The nanobody covered a surface of dihydroneopterin aldolase built from a short, acidic helix, the strands beside it, and a largely nonpolar loop containing consecutive prolines. The site offered exposed leucine and tyrosine side chains, along with backbone groups available for hydrogen bonding.

Target sequence: MDKILLNGCRYYGYHGALKEENVLGQIFVIDLELGLDLTPAGRSDQVEDTVHYGLVYETIQKEVEQTRHQLIEHLAETICQQLFREYALIQTICITIRKENPPIAGHYDSVGIYLERSR

Starting nanobody: QVQLVESGGGLVQAGGSLRLSCTASGYLSDIRGVAWYRQAPGKERELVAAIPDPEFIKYADSVKGRFTISRDNTKNTVSLQMDSLKPEDTAVYYCNAQRRARGRYGIDEFWGQGTQVTVSS

Structure prediction before any mutation:
């Protein structure tokens, strides 16, 4: 299946189970793969025949910045359902959400989750 | 027993500058984020500037372009350069640090006792 990619999207948000995460916030890094048929847009060269990744970026920004969830699993689920609602062409979504500064000491680059969802 | 110690507060005329400094009194590792807050009389404490992530800096809208937060990890020091000060910047300024917990899922939070900044017209 053809895919639209948004990689390494960095947003500042207040999600987390701890009060300290909700007050000061942190960067969340989101990767997104949108599964859809790109043949129509490839043939027509028309923006309306695809999903505009600039608008998708802004939709995710709104979800991350304007909500507050305890779990990044729930944030990911909410993002997927919003994108399915807004973009009928999307058939599948693969999403990764990472915290680079999680509330546990250690030597790692990040912790995160990966979700796959189909319409 | 880690304590944060602020310095650099005082009285200054409008348009002037001050540099606040905050240093831990003991060893403080695994810092998740650092911040400056302020509280004027009769008002709620508000965020002024923060480094909530090593690669991200946040400022309150009221101080953007005038204040600069910085962190020196080698000296375990966080600073707030305050330029173009206004009477409405008058407040007690508090240093805050968040440390990632070891052996548990958690954050330890540390506060200074505050330093007074007074800006006269």
């Amino acid at each position: 299946m053809d895919k639209i990619l948004l990689n390494g999207c960095r947003y500042y948000g207040y999600h987390g189970a701890l009060k300290e995460e909700n007050v000061l916030g942190q960067i969340f890094v989101i990767d997104l793969e949108l599964g859809l048929d790109l043949t129509p847009a490839g043939r027509s060269d028309q923006v309306e025949d695809t999903v505009h990744y600039g608008l998708v970026y802004e939709t995710i920004q709104k979800e991350v910045e304007q909500t507050r969830h305890q779990l990044i699993e729930h944030l990911a689920e909410t993002i997927c359902q919003q994108l399915f609602r807004e973009y009928a062409l999307i058939q599948t979504i693969c999403i990764t959400i990472r915290k680079e500064n999680p509330p546990i000491a250690g030597h790692y680059d990040s912790v995160g989750i990966y979700l796959e969802r189909s319409r | 027993q880690v304590q944060l110690v602020e310095s650099g507060g005082g009285l200054v005329q409008a348009g002037g500058s001050l540099r606040l400094s905050c240093t831990a009194s003991g060893y403080l590792s695994d810092i998740r984020g650092v911040a400056w807050y302020r509280q004027a009389p009769g008002k709620e404490r508000e965020l002024v500037a923060a480094i909530p992530d090593p690669e991200f800096i946040k400022y309150a809208d009221s101080v953007k372009g005038r204040f600069t937060i910085s962190r020196d990890n080698t000296k375990n020091t966080v600073s707030l350069q305050m330029d173009s000060l206004k009477p409405e910047d008058t407040a007690v300024y508090y240093c805050n640090a968040q440390r990632r917990a070891r052996g548990r899922y958690g954050i330890d939070e540390f506060w200074g006792q505050g330093t007074q900044v007074t800006v006269s017209s």

All structures and binding effects described here were predicted by computation, and none was measured. Residues are numbered sequentially along each chain, without an antibody numbering scheme. Each mutation was made in the binder, and each mutant was compared with the running best from which it came, initially the starting nanobody.

## R32Y in CDR1

The R32Y mutant was less likely to bind than the starting design, by the model. The binder's arginine had rested against target Q26 and N101 and formed hydrogen bonds with N101, including to its backbone. With tyrosine, the nanobody could not be placed reliably. A rigid ring probably could not reproduce the reach and hydrogen bonding of arginine, which was retained.

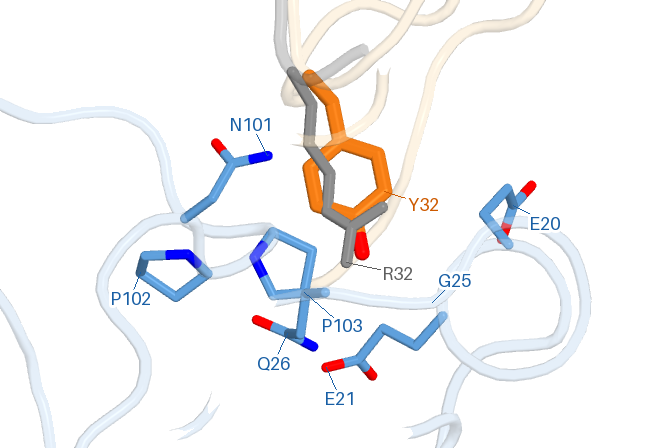
R32Y near target Q26, N101 and P102, with the old side chain in gray, the new one in orange and target residues in blue. The close-ups each come from a single predicted structure, whose polar contacts are dashed; only those that persist from model to model count as bonds in the text.

## P52L in CDR2

P52L left predicted binding about the same. Like proline, leucine lay against target Y12 and L24, but the position's backbone hydrogen bond to target N101 disappeared. Binder R32 gained a hydrogen bond to the backbone of target L24, while binder D53 left target I27 and binder K58 lost its bond to target Y14. Either nonpolar side chain seemed adequate here, and proline stayed.

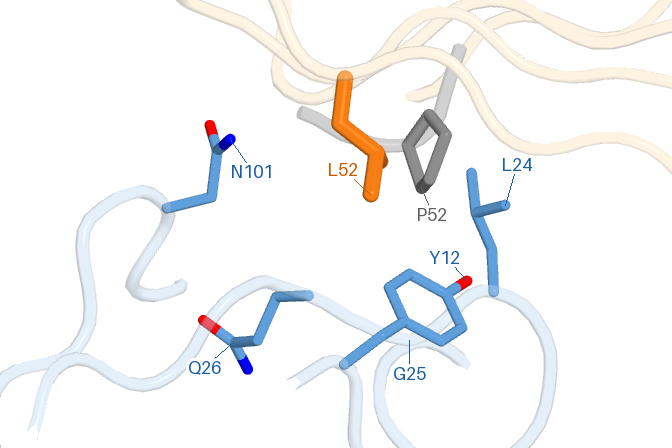
P52L beside target Y12, L24 and N101.

## R100N in CDR3

R100N outperformed the starting design in silico and became the running best. Arginine had stretched along the target loop from P102 to A105. Asparagine still touched target P103, I104 and A105, and added hydrogen bonds to target N101 and the P102 backbone. Its short amide apparently matched the loop's polar groups well enough to outweigh the loss of binder P52's backbone bond to target N101 and binder F56's contact with target I27.

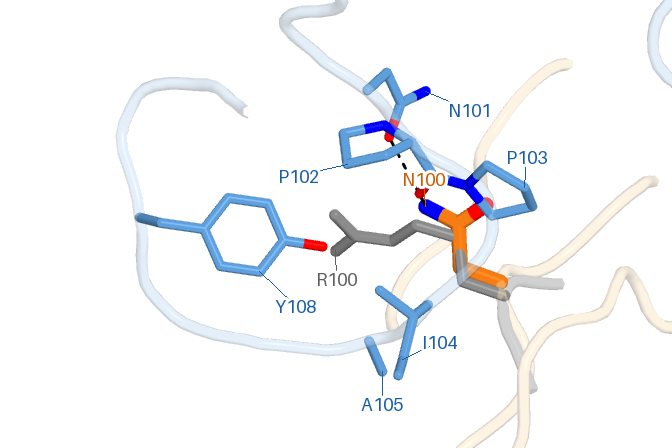
R100N along the target loop from N101 to A105.

## K58S in CDR2

The predicted effect of K58S was neutral, and it was not carried forward. Lysine had hydrogen-bonded to target Y14, whereas the shorter serine made no lasting contact. Elsewhere, binder A35, Y105 and E109 settled against target L24, I104 and E20, respectively. Either the lysine's bond contributed little or these new contacts made up for it.

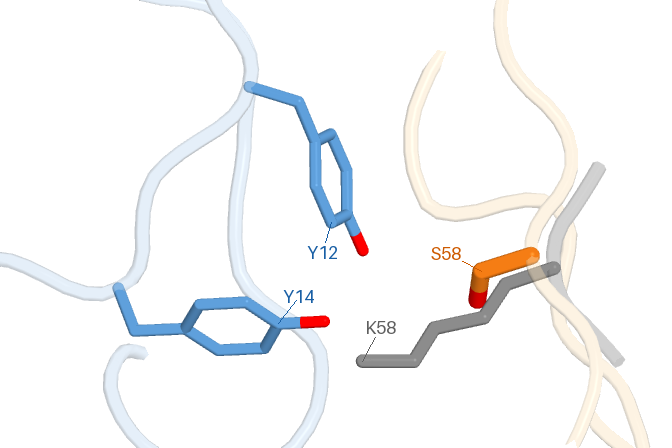
K58S with target Y12 and Y14.

## G106L in CDR3

The G106L mutant was expected to be a much weaker binder than the running best. Glycine had joined target P103 through a hydrogen bond between their backbones, and leucine left the complex without a dependable arrangement. Glycine allows close approaches and backbone angles that are difficult for other residues, and CDR3 may have relied on either property.

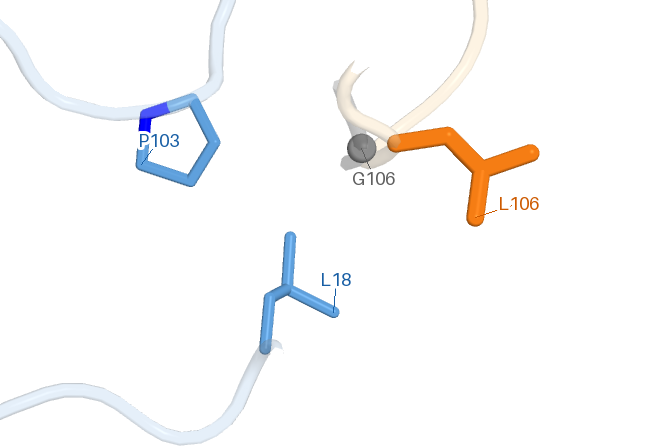
G106L near target L18 and P103.

## Y105A in CDR3

Y105A had a strongly negative predicted effect. The tyrosine had lain across target L18 and P103, bridging nonpolar residues from separate loops. Once it was trimmed to alanine, no well-defined binding mode emerged. A methyl group presumably covered too little of this patch to help seat CDR3.

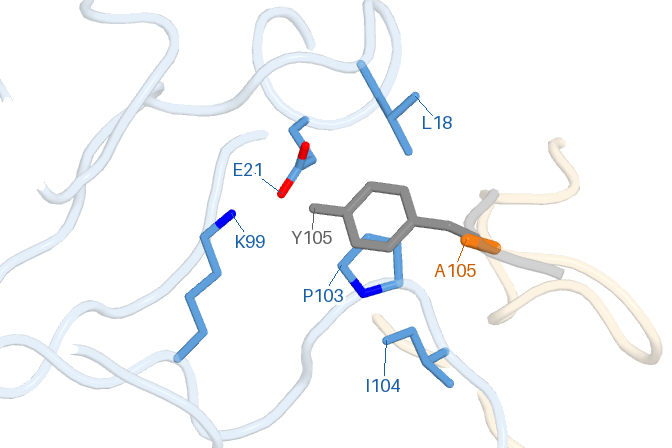
Y105A facing target L18, P103 and I104.

## R102K in CDR3

With R102K, the nanobody was about as likely to bind as before, by the model. Arginine had leaned on target A105, which lysine only grazed, while binder Y105 picked up a contact with target I104. The guanidinium group thus seemed dispensable, although this exchange did not test the positive charge. The running best still carried R100N alone.

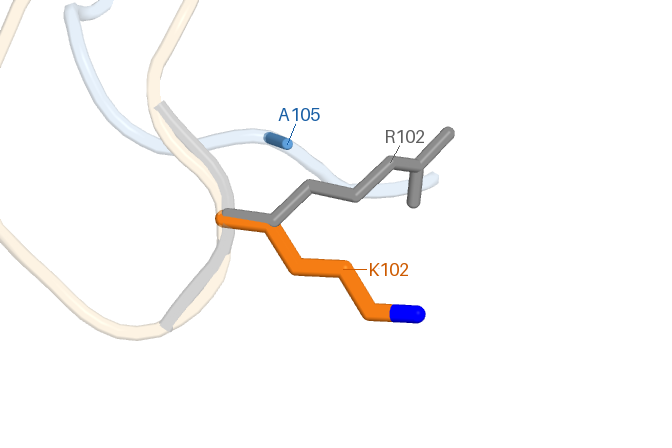
R102K next to target A105.

## F56H in CDR2

The predicted effect of F56H was positive, and it joined R100N in the running best. Both rings rested on target Y12. Binder D30, I107 and E109 gained contacts with target A105, E21 and E20, respectively, while binder L47 left target L24 and binder P52 left target Y12 and L24. The smaller, more polar ring may have let the nanobody settle differently, but its own contact did not explain the gain.

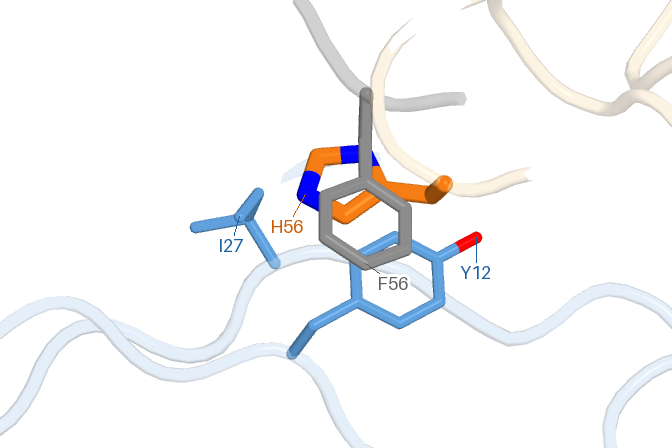
F56H with target Y12 and I27.

## E109L in CDR3

E109L was expected to give a stronger binder and was carried forward with F56H and R100N. The binder's glutamate had pressed against target E20, bringing negative charges together. Leucine kept that contact without the charge, and binder P52 returned to target L24. Relief of repulsion was a likely contributor, and leucine could also suit the methylene groups of the target's glutamate.

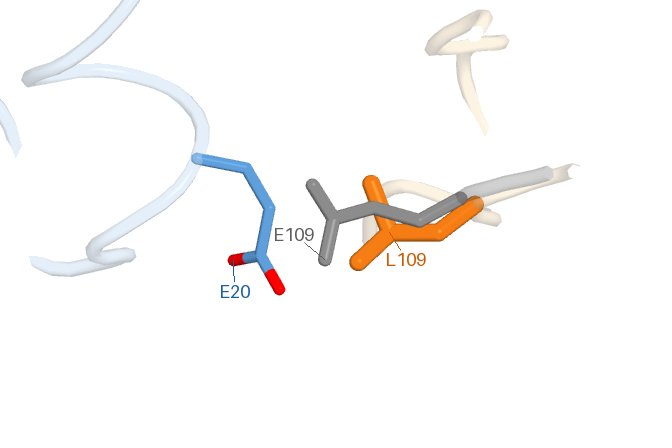
E109L opposite target E20.

## N100D in CDR3

N100D underperformed the running best by a wide margin in silico. Aspartate still touched target P103, I104 and A105, but the hydrogen bonds to target N101 and the P102 backbone were gone. Binder D30 also left target A105, and binder K58 and Q98 lost their bonds to the target backbone at V23 and E20. Aspartate resembles asparagine in shape, but its charged side chain cannot donate a hydrogen bond, which probably made it a poor partner for this loop.

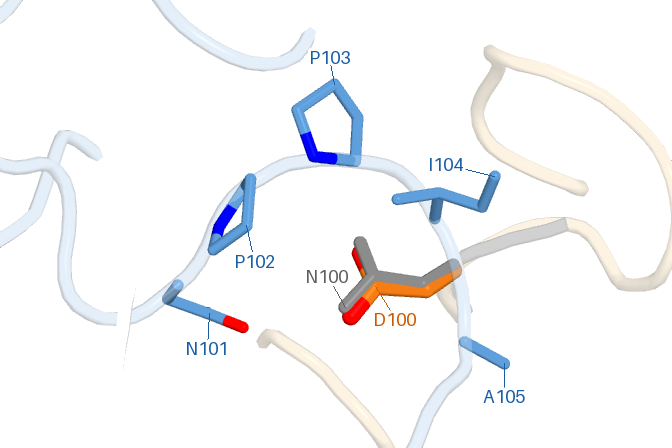
N100D beside target residues N101 to A105.

## Y105R in CDR3

By the model, Y105R made binding far less likely. Tyrosine had covered target L18 and P103, whereas the arginine mutant could not be positioned with any certainty. Together with the alanine result, this suggested that a large side chain was not sufficient, and that the patch preferred an aromatic ring to a flexible, charged group.

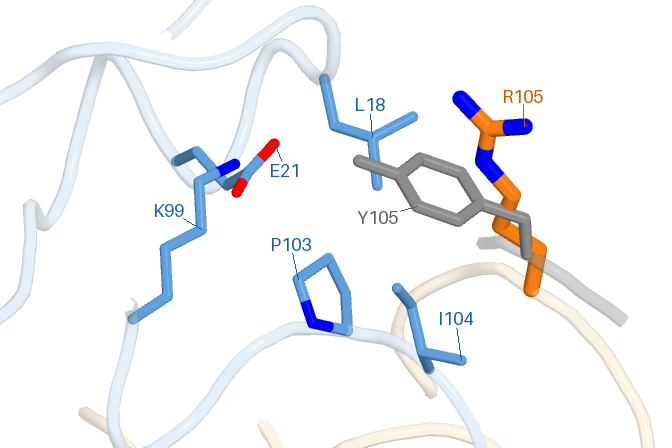
Y105R among target L18, E21, K99 and P103.

## A50Y in CDR2

The A50Y mutant performed on a par with the running best in silico and was not kept. Alanine had scarcely reached target L24, while tyrosine lay against it. Binder L47 moved from target V23 to L24, and binder H56 and K58 gained contacts with target I27 and Y12. However, binder P52 lost target L24, and K58 lost its bond to the target V23 backbone. The ring seemed to redistribute contacts without a net benefit.

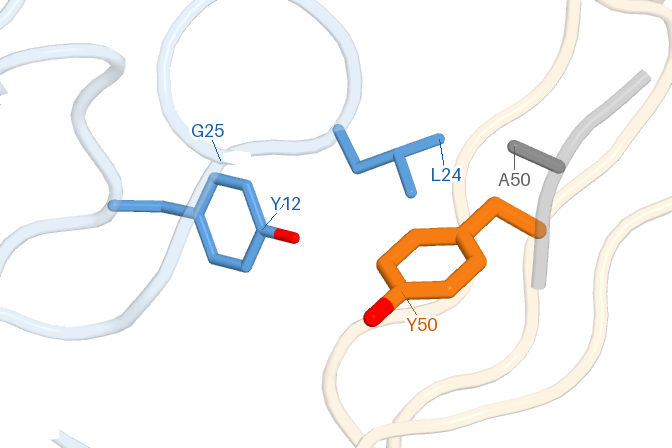
A50Y near target Y12, L24 and G25.

## P52A in CDR2

A weaker binder was expected from P52A. Proline had sat against target L24, but alanine only brushed that residue and target Y12. Binder D30 and R32 lost their packing against target A105 and N101, and binder K58 shifted its hydrogen bond from the backbone of target V23 to that of N22. Since leucine had been tolerated in an earlier background, lost nonpolar bulk was a more plausible cause than lost proline rigidity.

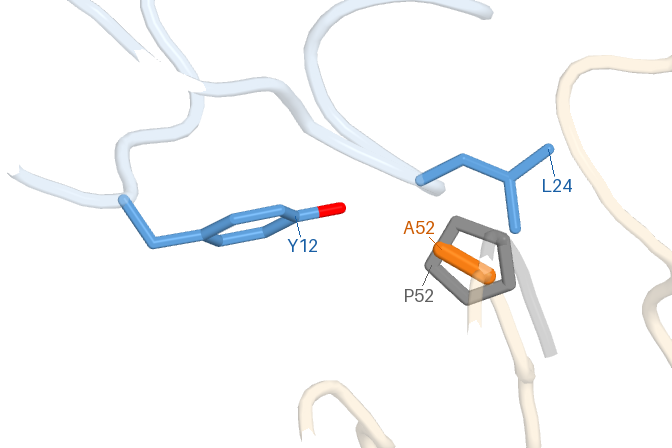
P52A with target Y12 and L24.

## L109Y in CDR3

For L109Y, the predicted effect was large and negative. Tyrosine touched target E20 as leucine had, but binder Q98 lost its hydrogen bond to that residue's backbone. Binder D30 and P52 also came away from target A105 and L24. The ring may have been too bulky to sit here without disturbing the rest of the interface.

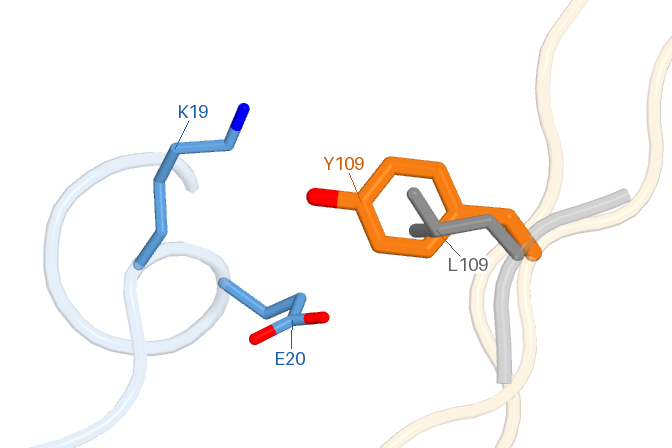
L109Y beside target K19 and E20.

## Y105N in CDR3

The Y105N mutant greatly underperformed in silico. Asparagine gave up tyrosine's contacts with target L18 and P103, instead touching target I104 and hydrogen-bonding to the target A105 backbone. Binder D30 and R32 no longer packed against target A105 and N101, and binder K58 lost its bond to target V23. A new polar contact apparently could not replace the ring's coverage of the nonpolar patch.

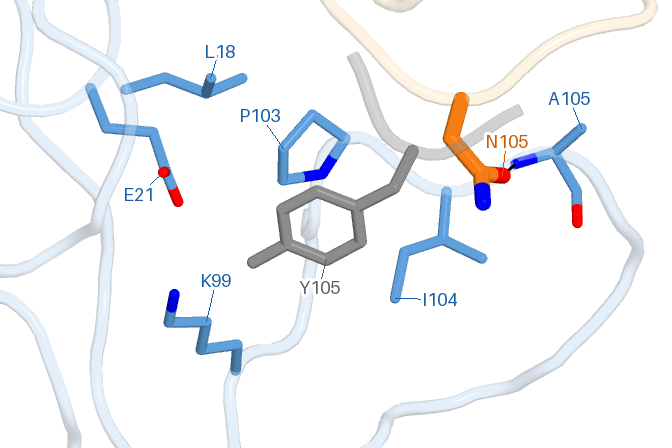
Y105N with target L18, P103, I104 and A105.

## G33F in CDR1

G33F left the nanobody much less likely to bind, according to the model. Glycine had made only glancing contact with target L24, and phenylalanine yielded no trustworthy structure of the complex. There may have been no room for a ring, or CDR1 may have needed glycine's flexibility; the contacts could not distinguish these possibilities.

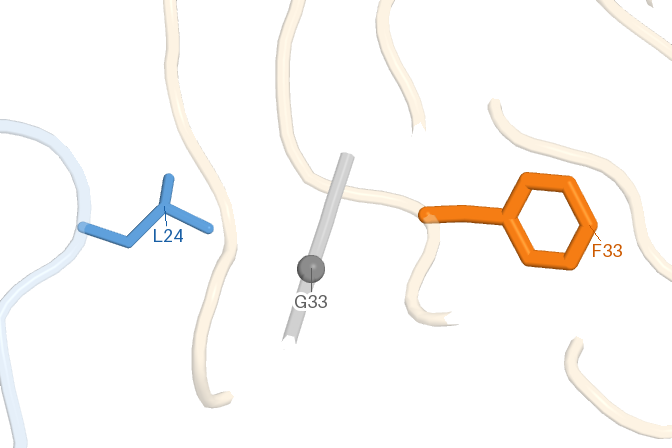
G33F near target L24, with the mutant laid onto the earlier design's pose.

## L109S in CDR3

L109S had a negative predicted effect. Serine did not maintain leucine's contact with target E20. Binder Q98 also lost its hydrogen bond to the target E20 backbone, and binder I107 parted from target E21. Because serine and tyrosine were both uncharged yet fell short of leucine, the position seemed to favor a medium-sized nonpolar side chain as well as the absence of negative charge.

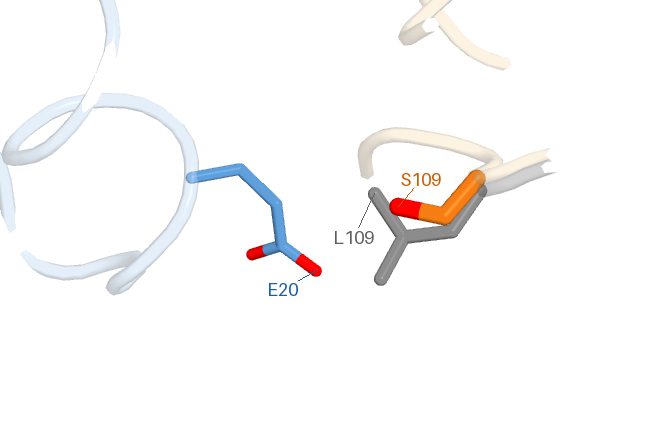
L109S next to target E20.

## D30N in CDR1

D30N made no appreciable difference to predicted binding, and aspartate was retained. Both side chains rested against target A105, with no contacts changing elsewhere. In contrast to binder position 100, this position accepted acid and amide alike, probably because neither was hydrogen-bonded to the target.

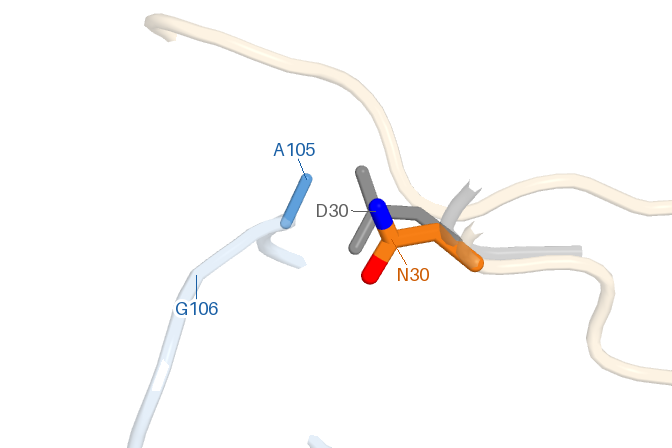
D30N beside target A105 and G106.

## G106M in CDR3

G106M underperformed the running best in silico and was set aside. Methionine preserved glycine's backbone hydrogen bond with target P103, though binder K58 lost its bond to the target V23 backbone. The local contacts did not account for the decline. An added side chain may have strained CDR3, with flexible, unbranched methionine costing less than leucine had in an earlier background.

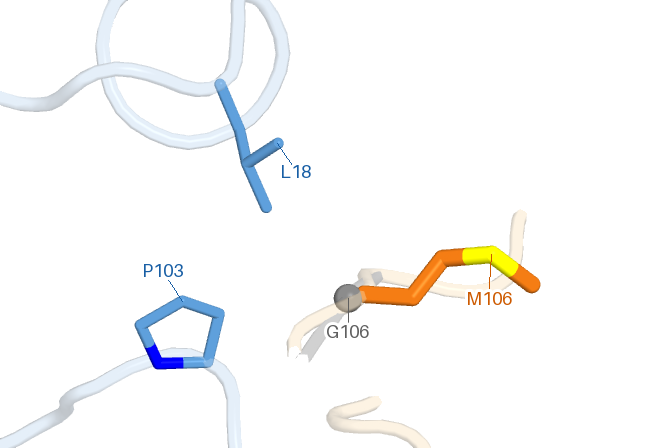
G106M with target L18 and P103.

## The resulting design

The best design overall was F56H+R100N+E109L, which was expected to be a much stronger binder than the starting nanobody and had a confidently modelled interface.

Final nanobody: QVQLVESGGGLVQAGGSLRLSCTASGYLSDIRGVAWYRQAPGKERELVAAIPDPEHIKYADSVKGRFTISRDNTKNTVSLQMDSLKPEDTAVYYCNAQRNARGRYGIDLFWGQGTQVTVSS

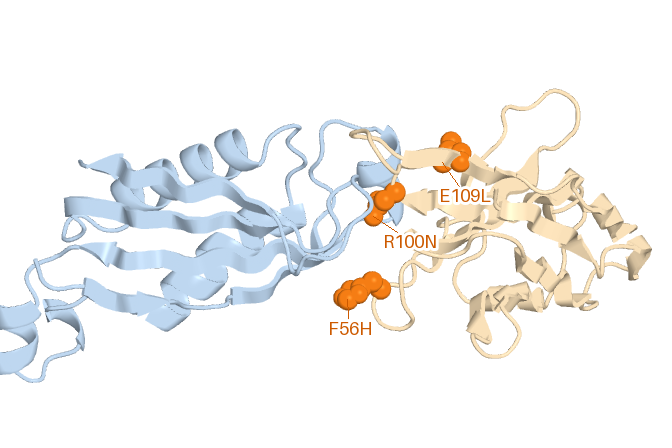
The whole final complex, with the target in pale blue, the binder in pale orange and the side chains of F56H+R100N+E109L as orange spheres.

## What the target favored

The predictions favored an interface carried mainly by CDR3, laid along the target's N101 to A105 loop and reaching across to target L18 and E20. At binder position 100 they preferred a short, neutral hydrogen-bond donor, with asparagine ahead of arginine and far ahead of aspartate. They favored tyrosine at binder position 105 to cover target L18 and P103, followed by glycine at 106 where the backbones met. Opposite target E20, binder position 109 did best with leucine, uncharged and moderate in size.

Outside CDR3, the predictions favored binder R32 against target N101, histidine over phenylalanine at binder position 56 against target Y12, and proline or leucine at binder position 52 beside target L24. Binder positions 30, 50, 58 and 102 each tolerated the substitution tried, without benefit.

By the model, the binder features to avoid were a negative charge at 100 or 109, a bulky ring or small polar group at 109, loss of the ring at 105, tyrosine at 32, alanine at 52, and large side chains in place of the glycines at 33 and 106.